Designing a minibinder against a phage major capsid protein

The target is the phage major capsid protein from Candidatus Accumulibacter, possibly a single domain of it.

Target sequence: MSKHLCELQARKTTLVKEARSLTDPAASKKRDLTDEEVSAFDALRTRIDASSVAIGREAALIADENR

Starting binder: DDDIEAEILAFFLVLKVQIQVSLERNGIDDEESARFIRIFEREMKRIYKRYYRRIERAARSGNSALLRELLRKLRRKARRSKRRIAAQIRELAQ

A model of the two together, with the target as the first chain:
């Protein structure tokens, strides 16, 4: 696995963990997310989606190179 | 108390995301962005260390009024630190 692909995957893993950590306290207390928490979650979601696209592109290039 | 720690860390994460959004909006490159994030993380760790024993003791003793006041102080200090960092980001970008 390339160093670049590993770095992208580690970054996505961190973002997903952060998104979970952000929502866990509200879920535990059965309360709604605050406006700040919603906004932060949405920003993290956008970054997670971008990471998934970047990972897919890098993986496809590596597969093409190894053919 | 695990619930209180989780609430504090989630709050710091909200502020971290606000810093990340500011960095993106101001076009700060990845290397410099990582530097600002490290500064923010160091500041939050310092604030957490400053308050954690008092918060923990207030929680164990059931002193709800003191606990709420300590959490308010912690959040106020963290927001002030975030605002200072956000101002530095804007100055760099100008």
């Amino acid at each position: 696995m390339s160093k670049h692909l590993c770095e992208l995957q580690a970054r996505k893993t961190t973002l997903v963990k952060e998104a979970r950590s952000l929502t866990d306290p509200a879920a535990s207390k059965k309360r709604d997310l605050t406006d700040e928490e919603v906004s932060a979650f949405d920003a993290l979601r956008t970054r997670i989606d971008a990471s998934s696209v970047a990972i897919g592109r890098e993986a496809a290039l590596i597969a093409d190179e190894n053919r | 108390d695990d619930d209180i720690e989780a609430e504090i860390l989630a709050f710091f994460l909200v502020l971290k995301v606000q810093i990340q959004v500011s960095l993106e909006r101001n076009g700060i490159d990845d290397e410099e962005s990582a530097r600002f994030i490290r500064i923010f993380e160091r500041e939050m760790k310092r604030i957490y260390k400053r308050y954690y024993r008092r918060i923990e003791r207030a929680a164990r003793s059931g002193n709800s009024a003191l606990l709420r006041e300590l959490l308010r102080k912690l959040r106020r200090k963290a927001r002030r630190s975030k605002r200072r960092i956000a101002a530095q980001i804007r100055e760099l970008a100008q």

All structures and binding outcomes here come from a model, and none has been measured.

1. What happens when the binder's first helix takes the charge reversal R25D? The predicted effect is positive, and this design becomes the template, the running best on which the next step builds. Neither side chain touches the target steadily, so contacts do not explain the gain.

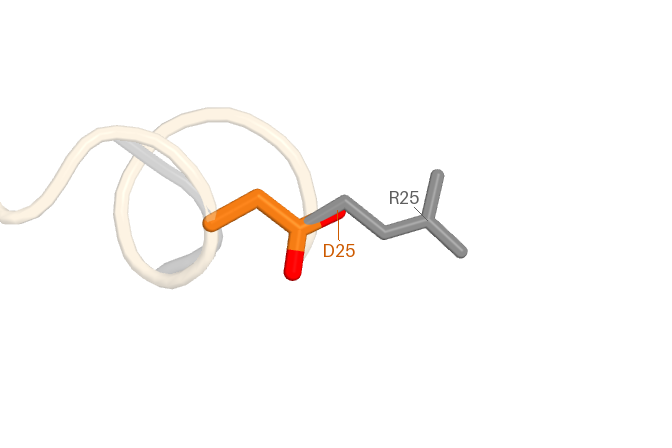
R25D, with no target residue near enough to draw; close-ups show old side chains in gray, new ones in orange and target residues in blue. The close-ups each come from a single predicted structure, whose polar contacts are dashed; the description keeps to bonds found in a majority of the models.

2. How do the swaps V14T and R79Q fare together? They score far below the template. T14 keeps valine's packing against target E36, E37 and A40, but position 79, on the third helix, loses its salt bridge to E36. Binder Q18 also stops hydrogen bonding to E36, and binder Q20 leaves target R47. Weaker anchoring at E36 may contribute.

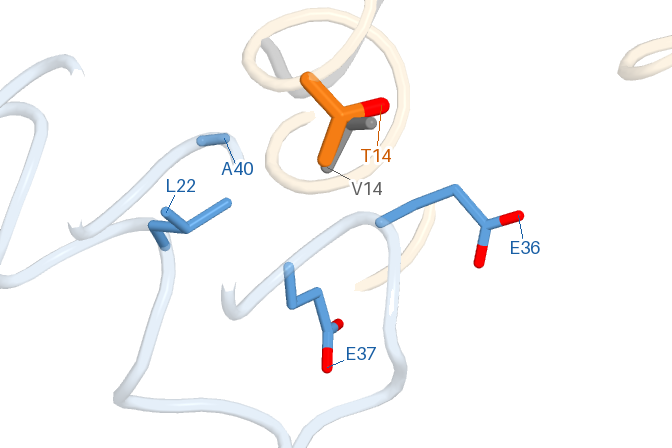
V14T beside target L22, E36, E37 and A40.

3. What about E7Y with A10T? The predicted loss is large. Binder E7 lay against target P25 and paired with K29 and R31, whereas neutral tyrosine makes no lasting contact. Position 10 trades target P25 for E37, and binder Q18 loses its hydrogen bond. A new salt bridge from binder D3 to target K29 apparently cannot compensate.

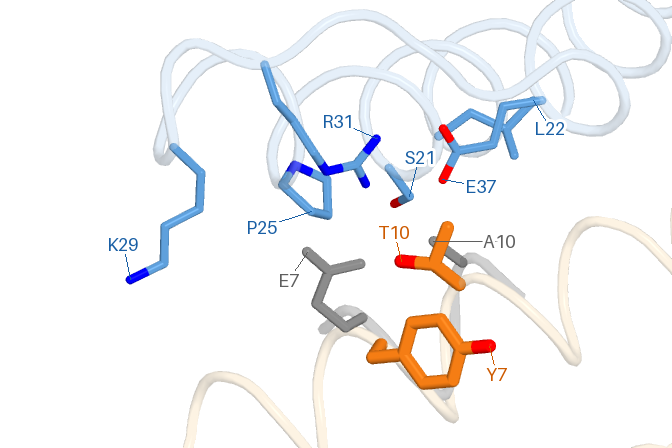
E7Y and A10T near target P25, K29, R31 and E37.

4. Where do E7V and V14T lead? The pair underperforms badly in silico, and the model cannot place the binder with confidence. Valine cannot form binder E7's salt bridges, while threonine adds a hydroxyl to a packed position. Either could be responsible.

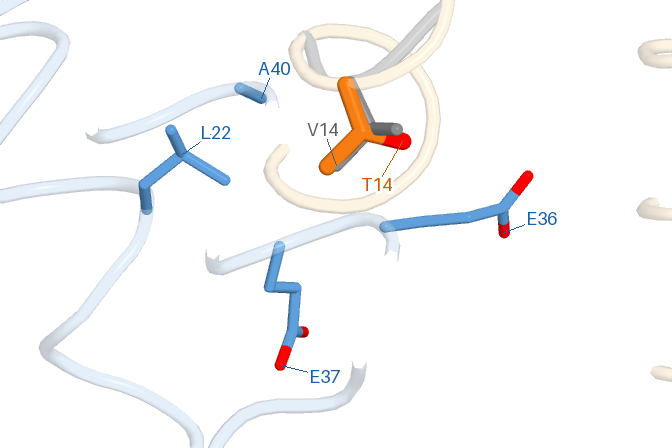
V14T, overlaid on the template's pose, with target L22, E36, E37 and A40.

5. What do V14Y, Q18R and R79Y do? They bring a large predicted loss, with no reliable pose. All three original residues touched target E36. Arginine might pair with that acid, but tyrosine may crowd valine's space at 14 and cannot replace the charge at 79.

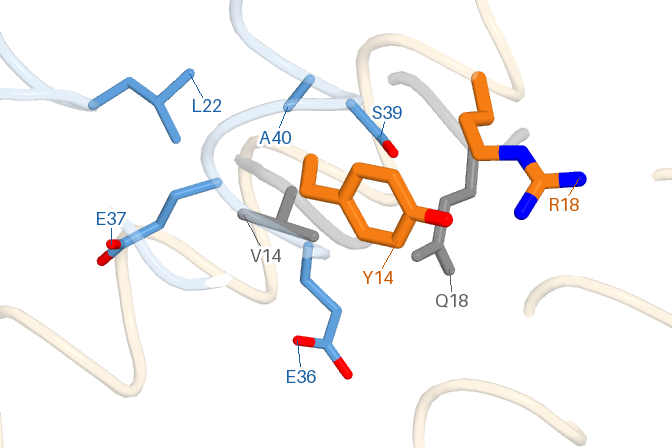
V14Y and Q18R near target E36, E37, S39 and A40.

6. How does the binder respond to E7D, L13H and Q20E? It scores well below the template, and its placement becomes uncertain. The acid at 7 gets shorter, a polar ring replaces the leucine lying against target E18 and L22, and the residue beside target R47 becomes charged. Their effects cannot be separated.

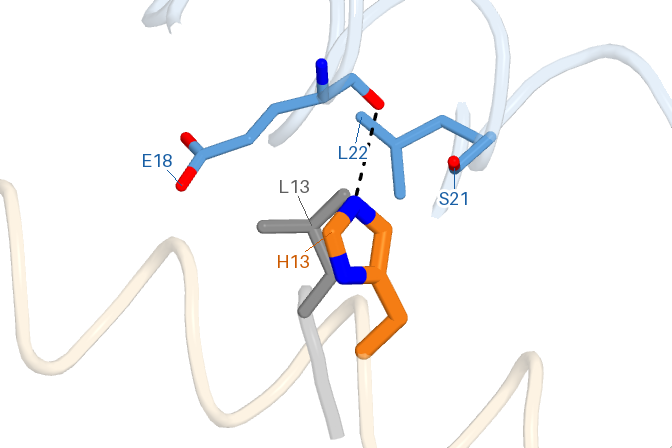
L13H with target E18, S21 and L22.

7. What follows from D3H, V17K and R79Y? The predicted effect is strongly negative, and no dependable binding mode emerges. Binder D3 only grazed target S28, but V17 rested on nonpolar A40 and L44, probably a poor home for lysine's charge. Tyrosine at 79 again removes a partner for target E36.

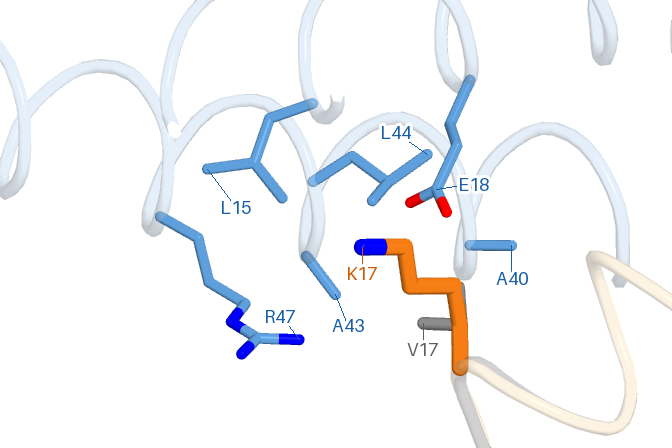
V17K, overlaid on the template's pose, near target E18, A40, L44 and R47.

8. And A10S, V17I and R79L? This set underperforms in silico, though less severely. I17 still meets target A40 and L44, but S10 only brushes P25, where alanine packed. The bonds from binder positions 79 and 18 to target E36 both disappear, which may explain part of the drop.

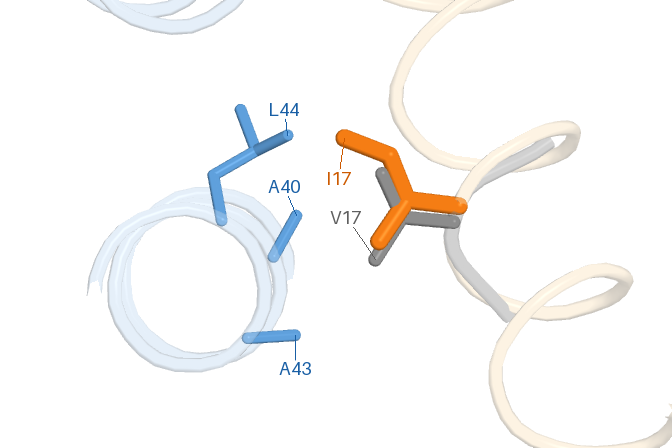
V17I beside target A40, A43 and L44.

9. What comes of A6E, F12M and L13R? The result is a predicted gain, and all three swaps enter the template. Position 6, formerly just skimming target P25, now forms a salt bridge with R31. Position 13 leaves target E18 and L22 to lie along S21 and P25, hydrogen bonding to the S21 backbone despite R31's like charge nearby. Position 12 has no steady contact before or after. The pose shifts: binder K16 and Q20 settle against target E18, V17 reaches L22, and binder E7 loses its salt bridges. The new polar anchors plausibly help, though no swap is tested alone.

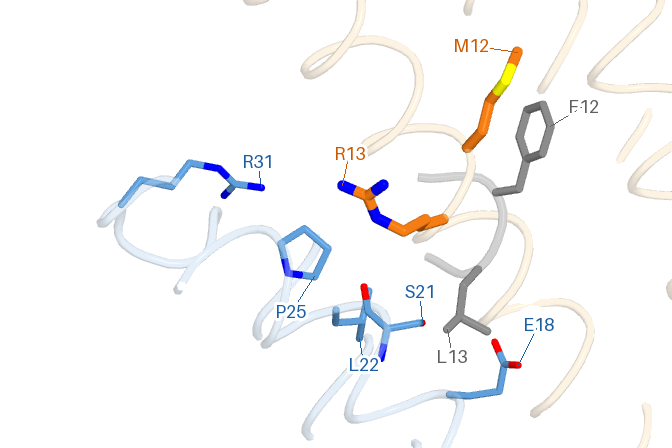
L13R and F12M, with target E18, S21, L22, P25 and R31.

10. How do V14L, D25N and D30S compare with this template? They score far below it and yield no trustworthy pose. Binder D25 now pairs with target R47, a salt bridge asparagine cannot make. Leucine may also fit poorly where V14 meets target E36 and E37. Binder D30 had only faint contacts to lose.

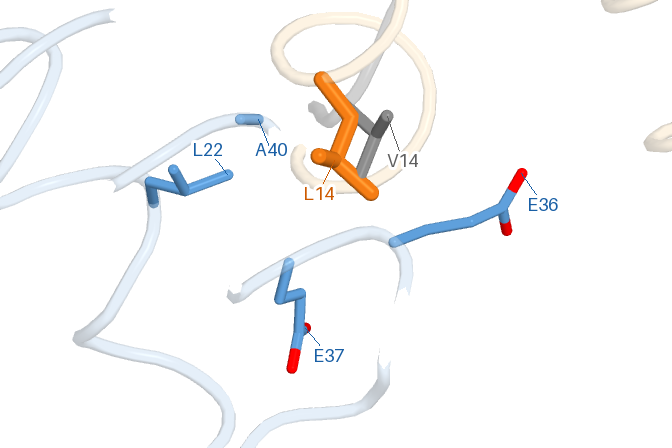
V14L among target L22, E36, E37 and A40.

11. What is the effect of E6F, R13K and R79G? A large loss is predicted, with the docking left unresolved. The swaps at 6 and 79 remove charges that paired with target R31 and E36. Lysine keeps the charge at 13 but may not reproduce arginine's hydrogen bond to the target backbone.

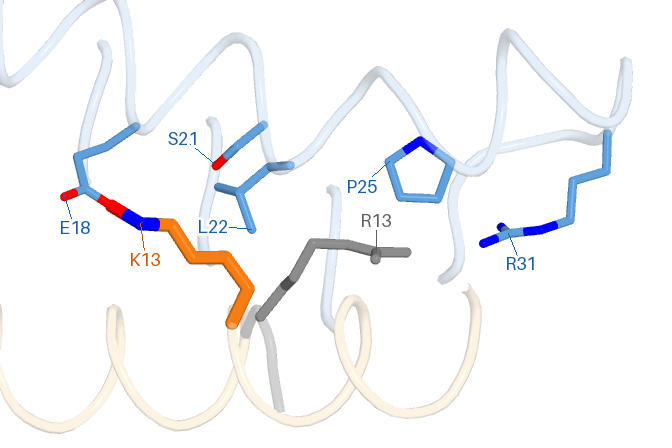
R13K near target E18, S21, P25 and R31.

12. What if the binder takes R13E, V14I and K16E? It underperforms heavily in silico and finds no convincing position. Glutamate at 16 would face its former salt-bridge partner, target E18, with a like charge. Losing R13's backbone bond or enlarging V14 could also matter.

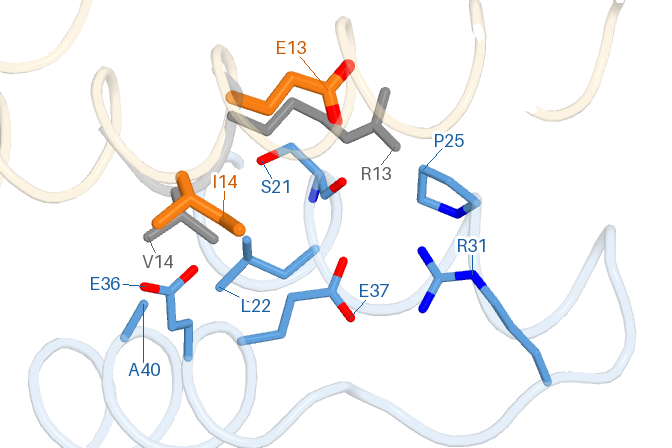
R13E and V14I, overlaid on the template's pose, near target S21, P25, R31, E36 and E37.

13. What does V17I do by itself? The predicted effect is sharply negative. Isoleucine keeps valine's contacts with target L22, A40 and L44 and adds E18, so no lost contact accounts for the result. Perhaps the site is too snug for an extra carbon.

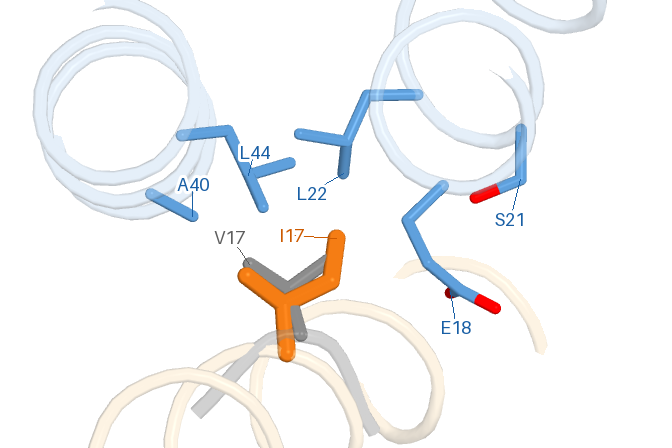
V17I with target E18, L22, A40 and L44.

14. How does D30E, on the binder's second helix, turn out? It scores about level with the template and is not kept. Aspartate grazed target A10 and R11, while the longer glutamate rests against R11. That contact forms no salt bridge and seems to add little.

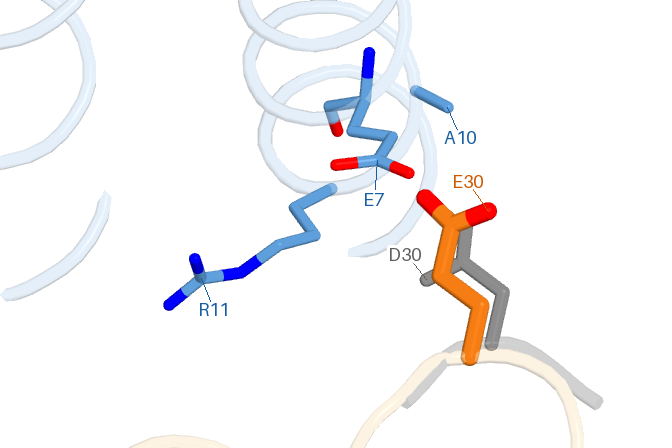
D30E near target E7, A10 and R11.

15. What does E24W bring? The predicted loss is steep, and the binder's position becomes unclear. Binder E24 held target R11 through a salt bridge and a backbone hydrogen bond, and leaned on R47. A bulky, neutral ring probably suits this spot between arginines less than an acid does.

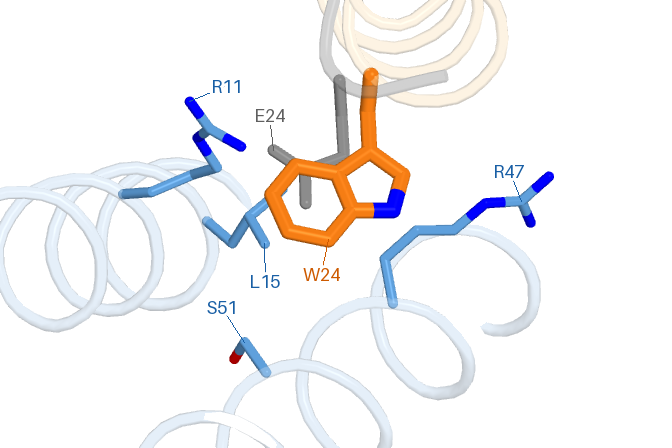
E24W with target R11, L15, R47 and S51.

16. How does V17Y perform? It scores far below the template, without a credible pose. Valine sat against target L22, A40 and L44. With isoleucine also disfavored on this template, limited room is a likely explanation.

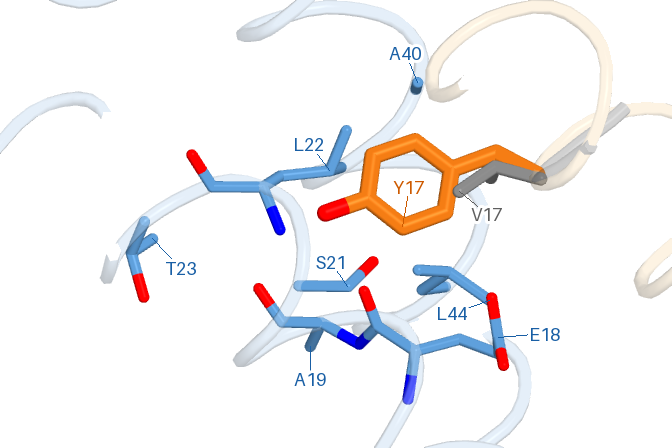
V17Y, overlaid on the template's pose, near target E18, L22, A40 and L44.

17. What about K16Y? The predicted effect is markedly negative. Lysine both packed against target E18 and paired with its charge, while tyrosine scarcely reaches it. Binder E6 also loses its salt bridge to target R31. New contacts elsewhere, including binder E24 pairing with target R47, appear not to make up the difference.

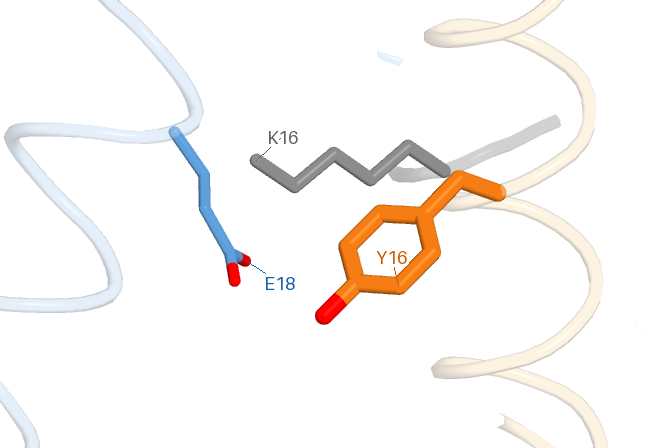
K16Y beside target E18.

18. What results from Q20V and D30R? The pair outperforms the template in silico, and both swaps are kept. V20 packs against target E18, as glutamine did. Position 30, previously in faint contact, now lies against target E7 and A10 and forms a salt bridge with that glutamate. This charge match is a plausible cause, but valine may contribute too.

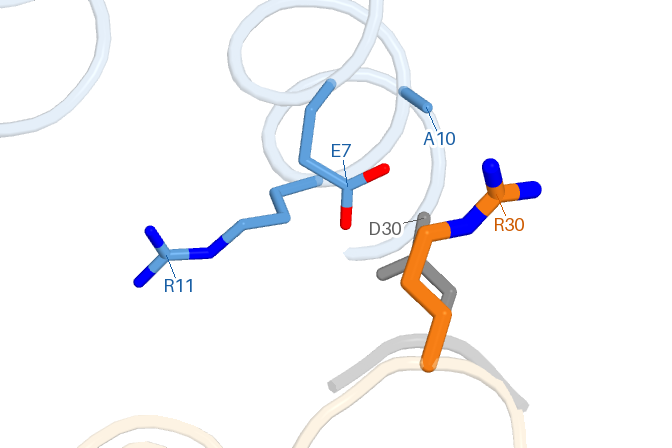
D30R with target E7, A10 and R11.

The best design overall comes from step 18 and carries A6E, F12M, L13R, Q20V, R25D and D30R. It scores far above the starting binder in silico, with a confidently predicted interface.

Final binder: DDDIEEEILAFMRVLKVQIVVSLEDNGIDREESARFIRIFEREMKRIYKRYYRRIERAARSGNSALLRELLRKLRRKARRSKRRIAAQIRELAQ

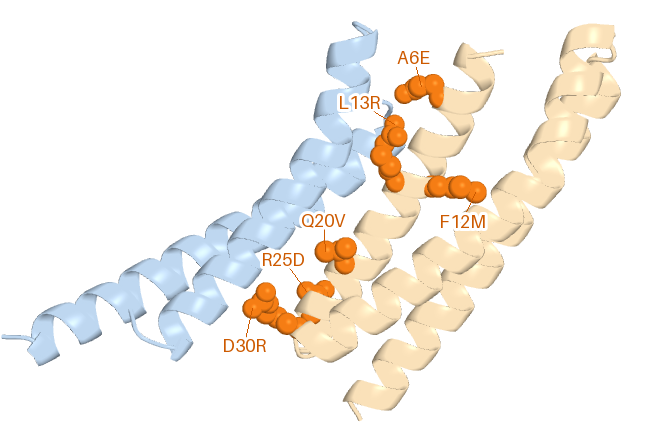
The final complex, with the target in pale blue, the binder in pale orange and side chains changed from the start as orange spheres.

What does this target want? The predictions favor a first helix with compact nonpolar side chains at the center of its binding face. Binder V17 sits on target L22, A40 and L44, and V14 on E36 and E37, while V20 and V21 rest against target E18 and R47, respectively.

Around that center, the favored design matches charges. Binder acids at 6, 24 and 25 pair with target R31, R11 and R47, respectively, while binder K16 and R30 meet target E18 and E7. Binder R13 adds a hydrogen bond to the backbone of target S21.

The clearest things to avoid, each tested alone, are enlarging binder V17 and replacing K16 or E24 with an aromatic residue. The predictions also favor leaving binder V14 and R79 unchanged, although that evidence comes only from combined swaps, and R79 is not among the final design's main contacts.